Scientist: The target is a CYTH domain-containing protein from Ferrimicrobium sp.

Target sequence: MARERELKRRPQDHEVGLEMVRAIIALGGQQLSHSDPEQLTSRYLDSRDHALALGQVGLRARGRQGQTPARWTIKVGALPDQRGVSEAAEFEIDGSWDVMPPVLVVALRGVGVADQLVEIARFKTLRERWVIDLSGVELEVCLDAVTVEAPQPYAFLELEVEAHERSVLDWLGDEFAHLFPTVPPSSQSKLATALMGETQYTLGLASPSQSRPELGRRLVQLLDGVDCQLPPWAARRTAHEGC

Starting binder sequence: MRRKIRVKGLTEEDVEAVREAYERGVDEGYDALVRIRERAGDKAFIRALRLFHELFLEFQAMPVEEREERRRR

In silico complex, binder last:
Amino acid sequence: MARERELKRRPQDHEVGLEMVRAIIALGGQQLSHSDPEQLTSRYLDSRDHALALGQVGLRARGRQGQTPARWTIKVGALPDQRGVSEAAEFEIDGSWDVMPPVLVVALRGVGVADQLVEIARFKTLRERWVIDLSGVELEVCLDAVTVEAPQPYAFLELEVEAHERSVLDWLGDEFAHLFPTVPPSSQSKLATALMGETQYTLGLASPSQSRPELGRRLVQLLDGVDCQLPPWAARRTAHEGC
Amino acid sequence: MRRKIRVKGLTEEDVEAVREAYERGVDEGYDALVRIRERAGDKAFIRALRLFHELFLEFQAMPVEEREERRRR
């Protein structure tokens, strides 16, 4: 599984979010690209008894509505620290909206969580994206306007900054705390925010007696070294799923 | 045309069981992996899961008609 490192903030409105992006540039970032806003749909799956959440596991399909492929994602251990910086193990693979990729089904069965997965949240995200080089580190910056459709209507903004190096995110988090003191670090995932009122999800972890930390660790072990890239002997055929 | 596949920690019989199962689907694939784990432990299961995934990716890269022809066998 890959390591994902990201910094999160919840700006109060879109203009504040744009000011934060401009601040990255003002701090010495060089914009490499800027993409038009893209509408994404996200579906999160879990058991009715929250087995994945109790293991700090997020399972999601994301993509453009009505289009294949959907990007299926498993994240393990994604709770932000006090700067709003998180580090997670992440596995991603393209598939269809209706059929979970077989590797995910087999892995989830292998940790005992496959038979009763249901959609627990669905939301749309209008994502504006930049790629910015800051001191030789490439940042993926997303300003997300999130509209929750299930379990109940809700809306919020989120700024995400992803990098391969944690140190740049720690530094930027401190700069944001200084420059934008009214925009606190995010303490919740998009999923936790979408489930507002679900105590087990909004806490991030259940009490120790309900926690299932082995589930997340086992899932990382199973998916570690499993790659979405084709083996060299298959690579010449080029994946047909939009790679 | 089937290539010879060798996987560290798996027997030729293990590899063949995974190859036979992946085209039939997830249930047969999982059953083959469970039998490998029961015989050879968790490391063998993980290697078999990786093989199953690589074969599935190769299978999905085939034209639809070729995939359907293989399933009829």

Colleague: All the structures, and every verdict on whether a swap strengthens binding, weakens it or leaves it alone, are computed rather than measured.

Scientist: The first variant is F45E. Phe45, in the binder's third helix, rests against the target's Leu222. What happens?

Colleague: Predicted binding is far weaker, and the model cannot place the binder with confidence. A charged glutamate is probably a poor partner for a nonpolar leucine. The starting design remains the parent sequence.

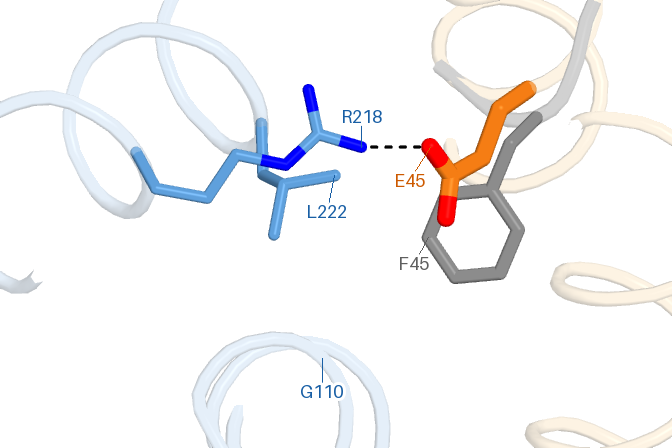
F45E near target Gly110, Arg218 and Leu222, with the old side chain in gray, the new one in orange and target residues in blue. Each close-up shows one of several predicted models, with close polar atoms joined by dashes; the text follows the consensus of the predictions, so the two can differ.

Scientist: What about E54S? Glu54, on the same helix, lies against the target's Pro231.

Colleague: That is predicted to improve binding, so Ser54 enters the parent sequence. The serine makes no consistent contact with the target here, so the contacts don't explain the gain. Perhaps it helps to remove a charge from beside the proline.

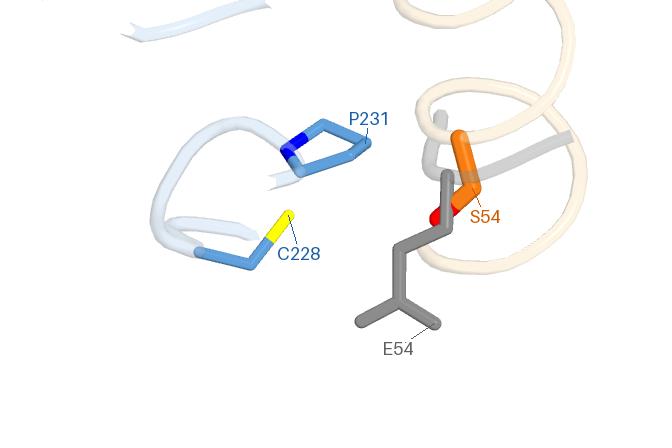
E54S, shown with target Cys228 and Pro231.

Scientist: One turn back along the helix, Arg50 touches the target's Val226. How does R50M fare?

Colleague: It scores far below the parent sequence, and Arg50 stays. No reliable complex emerges. Methionine offers a long nonpolar chain much like arginine's stem, which suggests that the charged, hydrogen-bonding tip matters too.

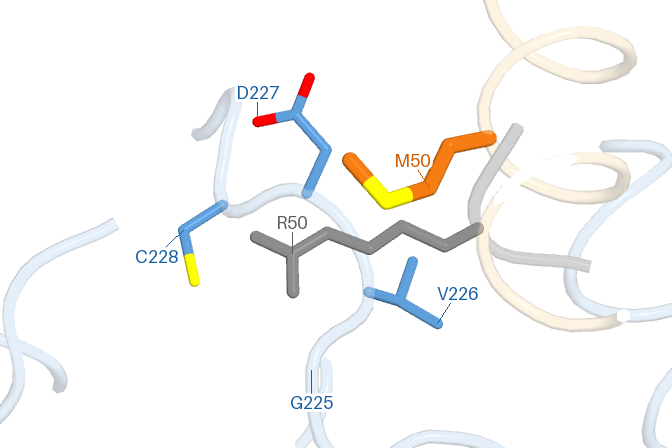
R50M beside target Gly225, Val226, Asp227 and Cys228.

Scientist: His53, also in the third helix, sits among the target's Phe91, Ile93, Val103 and Val226. What does H53V do?

Colleague: The variant is much less likely to bind, by the model, and is dropped. Its placement is too uncertain to read contacts from. Although the surroundings are nonpolar, valine may be the wrong shape for them, and it gives up hydrogen bonding and is poorly suited to a helix.

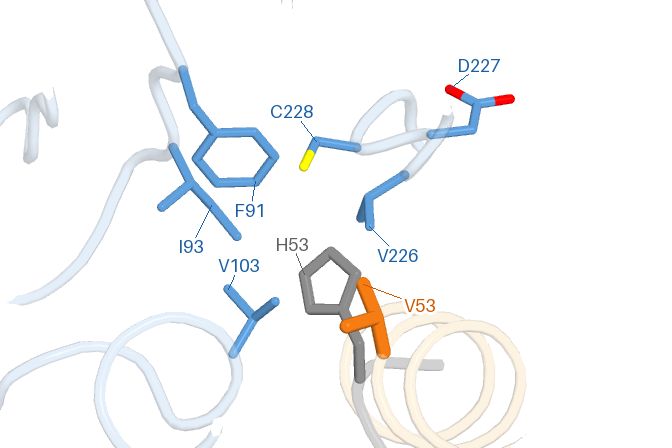
H53V, with target residues including Phe91, Ile93, Val103 and Val226.

Scientist: And I46A? Ile46, early in that helix, meets the target's Leu222 and Gly225.

Colleague: Predicted binding is stronger, and Ala46 is carried forward. Alanine keeps the Leu222 contact but no longer reaches Gly225. Elsewhere, binder Phe45, Arg50 and Glu58 gain contacts with target Gly110, Gly225 and Ala234, respectively, while binder Phe56 leaves target Ile93. The smaller side chain may give its neighbours room to settle against the target.

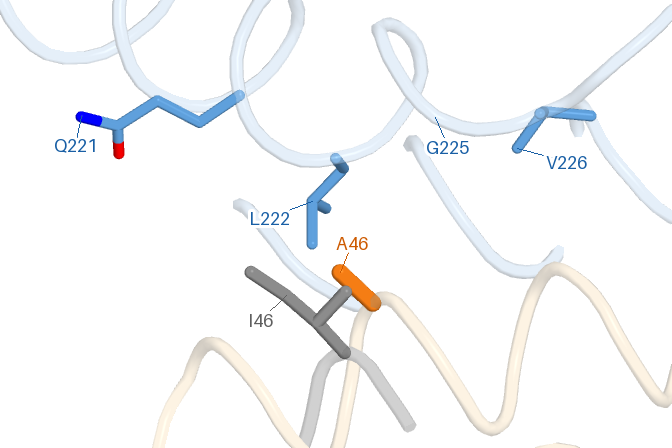
I46A next to target Gln221, Leu222, Gly225 and Val226.

Scientist: Toward the other end of the helix, Ala61 just grazes the target's Arg237. What comes of A61Q?

Colleague: Predicted binding is essentially unchanged, so the parent sequence keeps Ala61. Glutamine lies against the target's Arg236, but a contact between two flexible side chains at the edge of the site probably adds little.

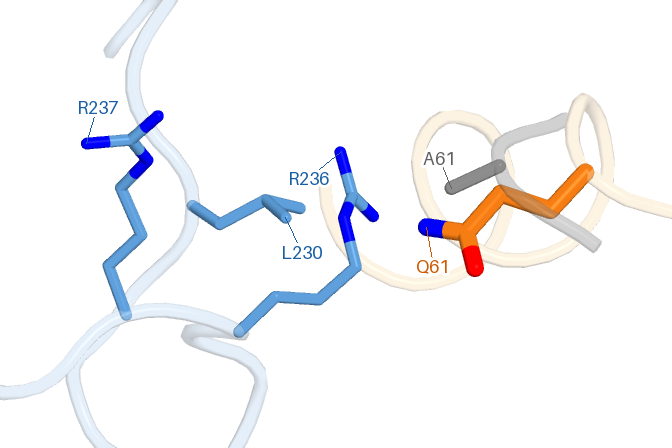
A61Q with target Leu230, Arg236 and Arg237.

Scientist: The next variant combines I5F and R37Y. Ile5, in a binder loop, touches the target's Trp233. Arg37, in the second helix, hydrogen-bonds to the backbone of target Gly110 and sits near target Arg218, another positive charge. How does the pair do?

Colleague: Together they are predicted to impair binding severely, and neither is kept. The model finds no convincing way to seat the binder. Losing the arginine's hydrogen bond could outweigh any relief from repulsion, or either new ring could fit badly, but the two effects can't be separated.

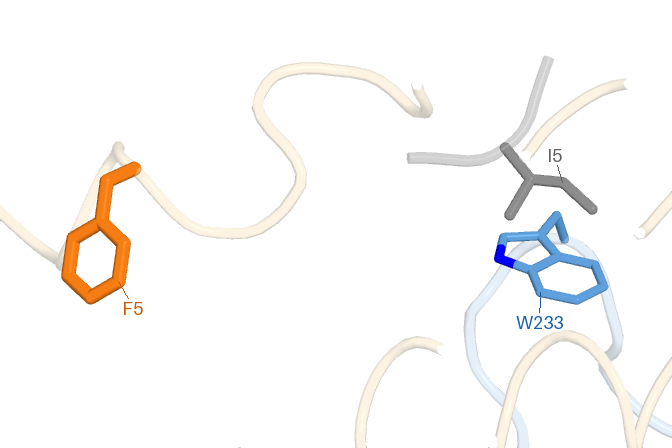
I5F near target Trp233, with the variant laid onto the earlier design's pose.

Scientist: Binder Phe45 now rests on both Gly110 and Leu222 of the target. What about F45M?

Colleague: It scores far below the parent sequence, so Phe45 remains. As with glutamate, there is no dependable bound arrangement. Being nonpolar is apparently not enough here, and the broad, rigid ring may fill the space in a way that a flexible chain cannot.

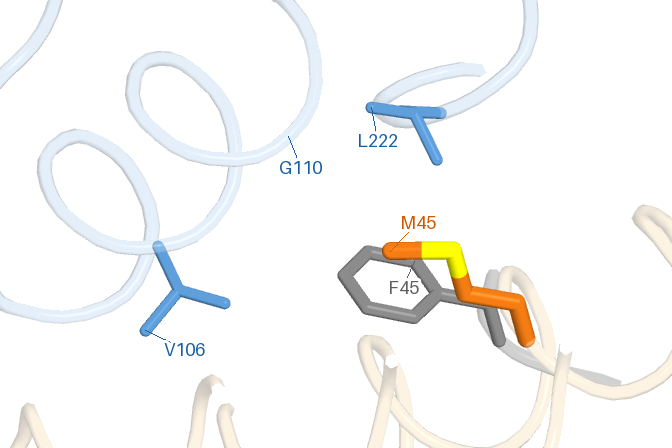
F45M among target Val106, Gly110 and Leu222.

Scientist: Pro63 lies in a binder loop and has no lasting contact with the target. What does P63E do?

Colleague: Predicted binding is much weaker, and the proline is retained. Glutamate doesn't engage the target either, and the salt bridge from binder Glu66 to target Arg237 disappears. That loss alone may not explain the drop. Proline restricts the backbone, so it may be holding the loop in a useful shape.

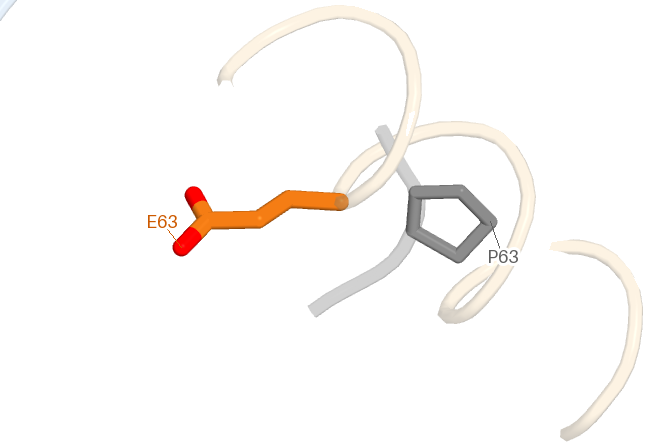
P63E, with the old binder laid onto the new pose and no target residue close enough to be drawn.

Scientist: How about H53R? In the parent sequence, His53 touches the target's Ile93, Val103 and Val226.

Colleague: By the model, this variant is far less likely to bind, and it is set aside. Its position on the target is unresolved. Arginine can form hydrogen bonds, but its length and positive charge probably suit this nonpolar patch poorly.

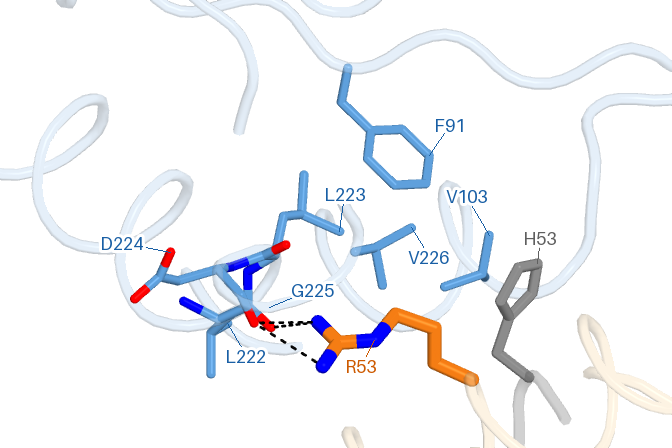
H53R, with target residues including Phe91, Val103, Leu222 and Val226.

Scientist: Phe56, in the binder's third helix, leans on the target's Pro102. What happens with F56D?

Colleague: It scores above the parent sequence, and Asp56 is adopted. Aspartate still touches Pro102, and the contacts offer no clear reason for the gain. The site may be exposed enough to favor a small polar residue. The bridge from binder Glu66 to target Arg237 is lost here too, so it seems dispensable and is unlikely to be the whole story for P63E.

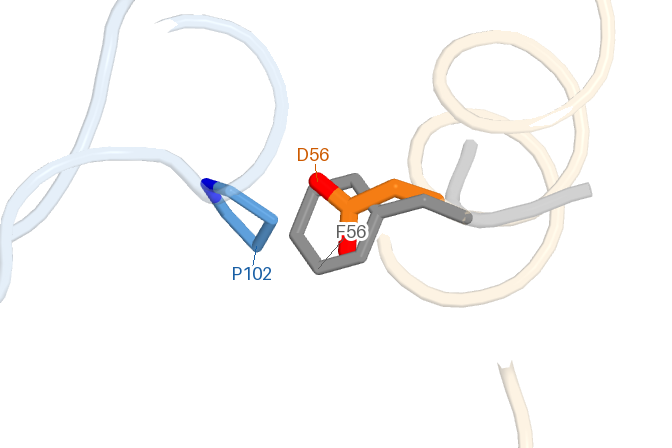
F56D beside target Pro102.

Scientist: Next come I5E and H53N together. Binder Ile5 lies against target Trp233, and binder His53 against target Ile93, Val103 and Val226. What is the result?

Colleague: The pair is predicted to improve binding, and both swaps join the parent sequence. Glu5 has no stable partner on the target. Asn53 gives up Ile93, keeps Val103 and Val226, and hydrogen-bonds to the backbone of target Asp227. Binder Leu57 also picks up target Asp227 and Gln229. Meanwhile, binder Leu51 leaves Trp233, and binder Ser54 loses contacts it had acquired with target Pro231 and Trp233.

Asparagine may combine a compact shape with a well-placed polar group, as neither valine nor arginine does. Still, the swaps arrive together, so neither can take the credit alone.

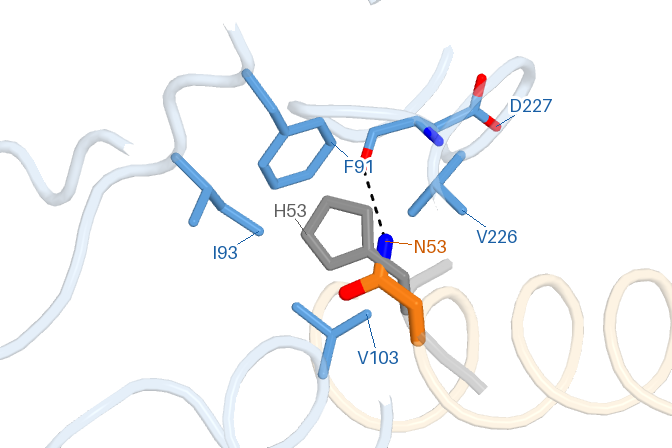
H53N with target Phe91, Ile93, Val103, Val226 and Asp227.

Scientist: What about M1Y? Met1, in the loop that begins the binder, makes no regular contact with the target.

Colleague: It scores about level with the parent sequence, which keeps Met1. Tyrosine finds no lasting contact either, so this end of the chain probably contributes little to the interface.

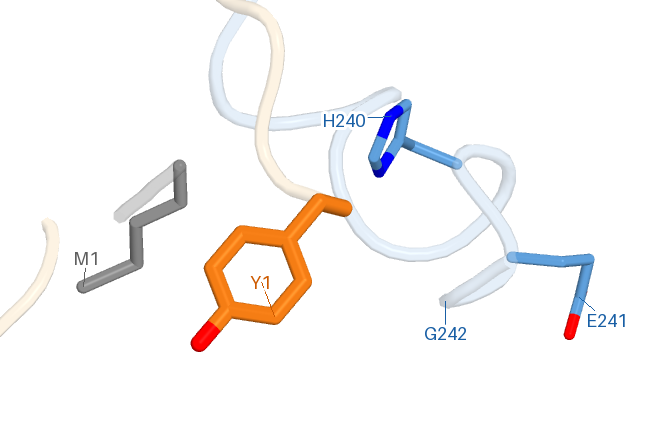
M1Y near target His240, Glu241 and Gly242, with the old binder laid onto the new pose.

Scientist: Another variant pairs R37N with D56L. Binder Arg37 still bonds to the backbone of target Gly110, close to target Arg218, and binder Asp56 touches target Pro102. How does it fare?

Colleague: Predicted binding is far weaker, and both swaps are discarded. The model yields no trustworthy complex. Asparagine may be too short to reach Gly110, and leucine puts a nonpolar group back where aspartate scores above phenylalanine. Both variants that replace Arg37 fare badly, but each includes a second swap, so its importance remains an inference.

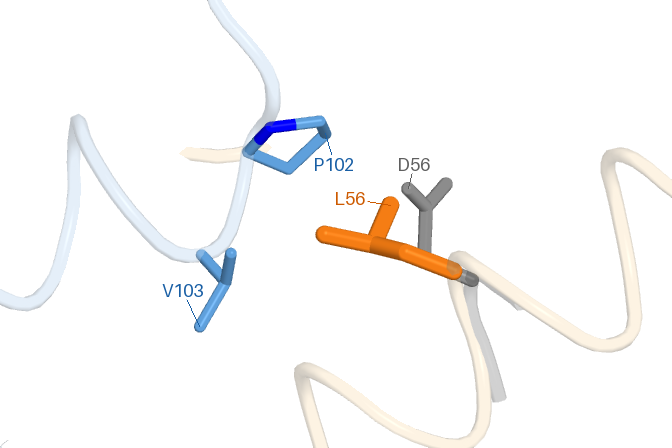
D56L near target Pro102 and Val103, with the variant laid onto the earlier design's pose.

Scientist: And N53H with D56F? Binder Asn53 touches target Val103 and Val226 and bonds to the backbone of target Asp227, while binder Asp56 sits on target Pro102.

Colleague: Restoring those two starting residues is predicted to impair binding greatly, so the parent sequence stands. The binder shifts on the target. His53 touches both valines, Phe56 touches Pro102, and each also reaches target Ile93. However, the backbone hydrogen bond is gone, and binder Leu57 loses target Asp227, Cys228 and Gln229. The two rings may draw the helix toward the Ile93 strand and away from that loop, though their separate shares are unknown.

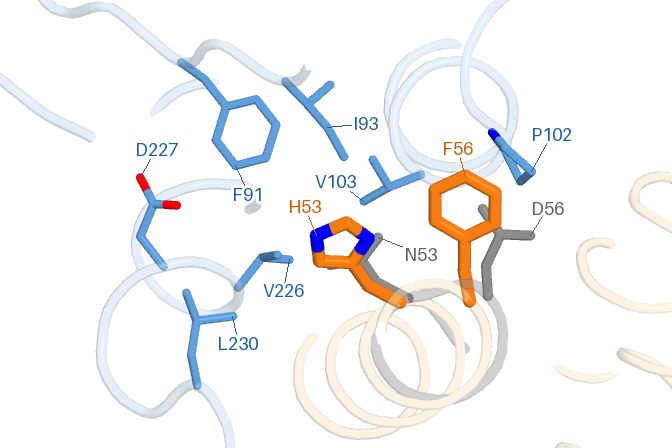
N53H and D56F, with target residues including Ile93, Pro102, Val103, Val226 and Asp227.

Scientist: Which design is best overall?

Colleague: The one carrying I5E, I46A, H53N, E54S and F56D. It scores far above the starting design, and its interface is predicted with confidence.

Final binder sequence: MRRKERVKGLTEEDVEAVREAYERGVDEGYDALVRIRERAGDKAFARALRLFNSLDLEFQAMPVEEREERRRR

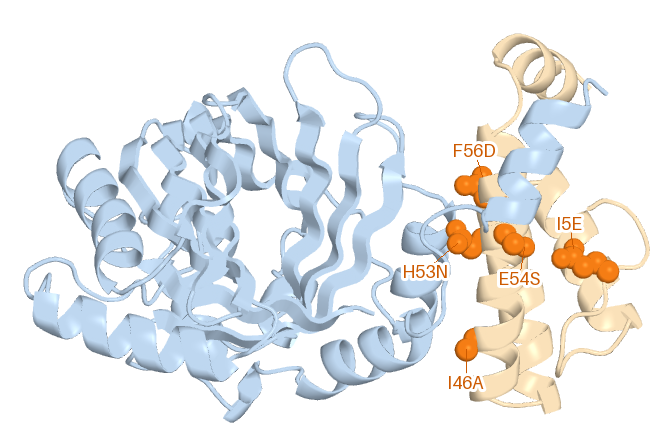
The whole final complex, with the target in pale blue, the binder in pale orange and the side chains that differ from the start as orange spheres.

Scientist: So what does this target want from a binder?

Colleague: The predictions favor two helices covering a nonpolar surface formed by the target's Pro102, Val103, Val105, Val106 and Leu222. Binder Val26, Tyr30, Phe45, Leu49 and Phe52 supply that cover. Of these, only position 45 is varied, and there the aromatic ring is strongly preferred to glutamate or methionine.

Polar links surround this core. Binder Asp27 forms a salt bridge with target Arg109, and binder Tyr30, Arg37, Arg50 and Asn53 hydrogen-bond to the target backbone at Arg109, Gly110, Asp224 and Asp227, respectively. Binder Leu57 lies along the target loop from Asp227 to Leu230.

In the binder, the predictions favor small side chains at 46 and 54, arginine at 50, aspartate at 56 and, at least alongside Glu5, asparagine at 53. They argue against valine or arginine at 53, restoring the rings at 53 and 56 together, exchanging Pro63 for glutamate and, less certainly, replacing Arg37. Larger side chains at the peripheral positions 1 and 61 bring no predicted gain.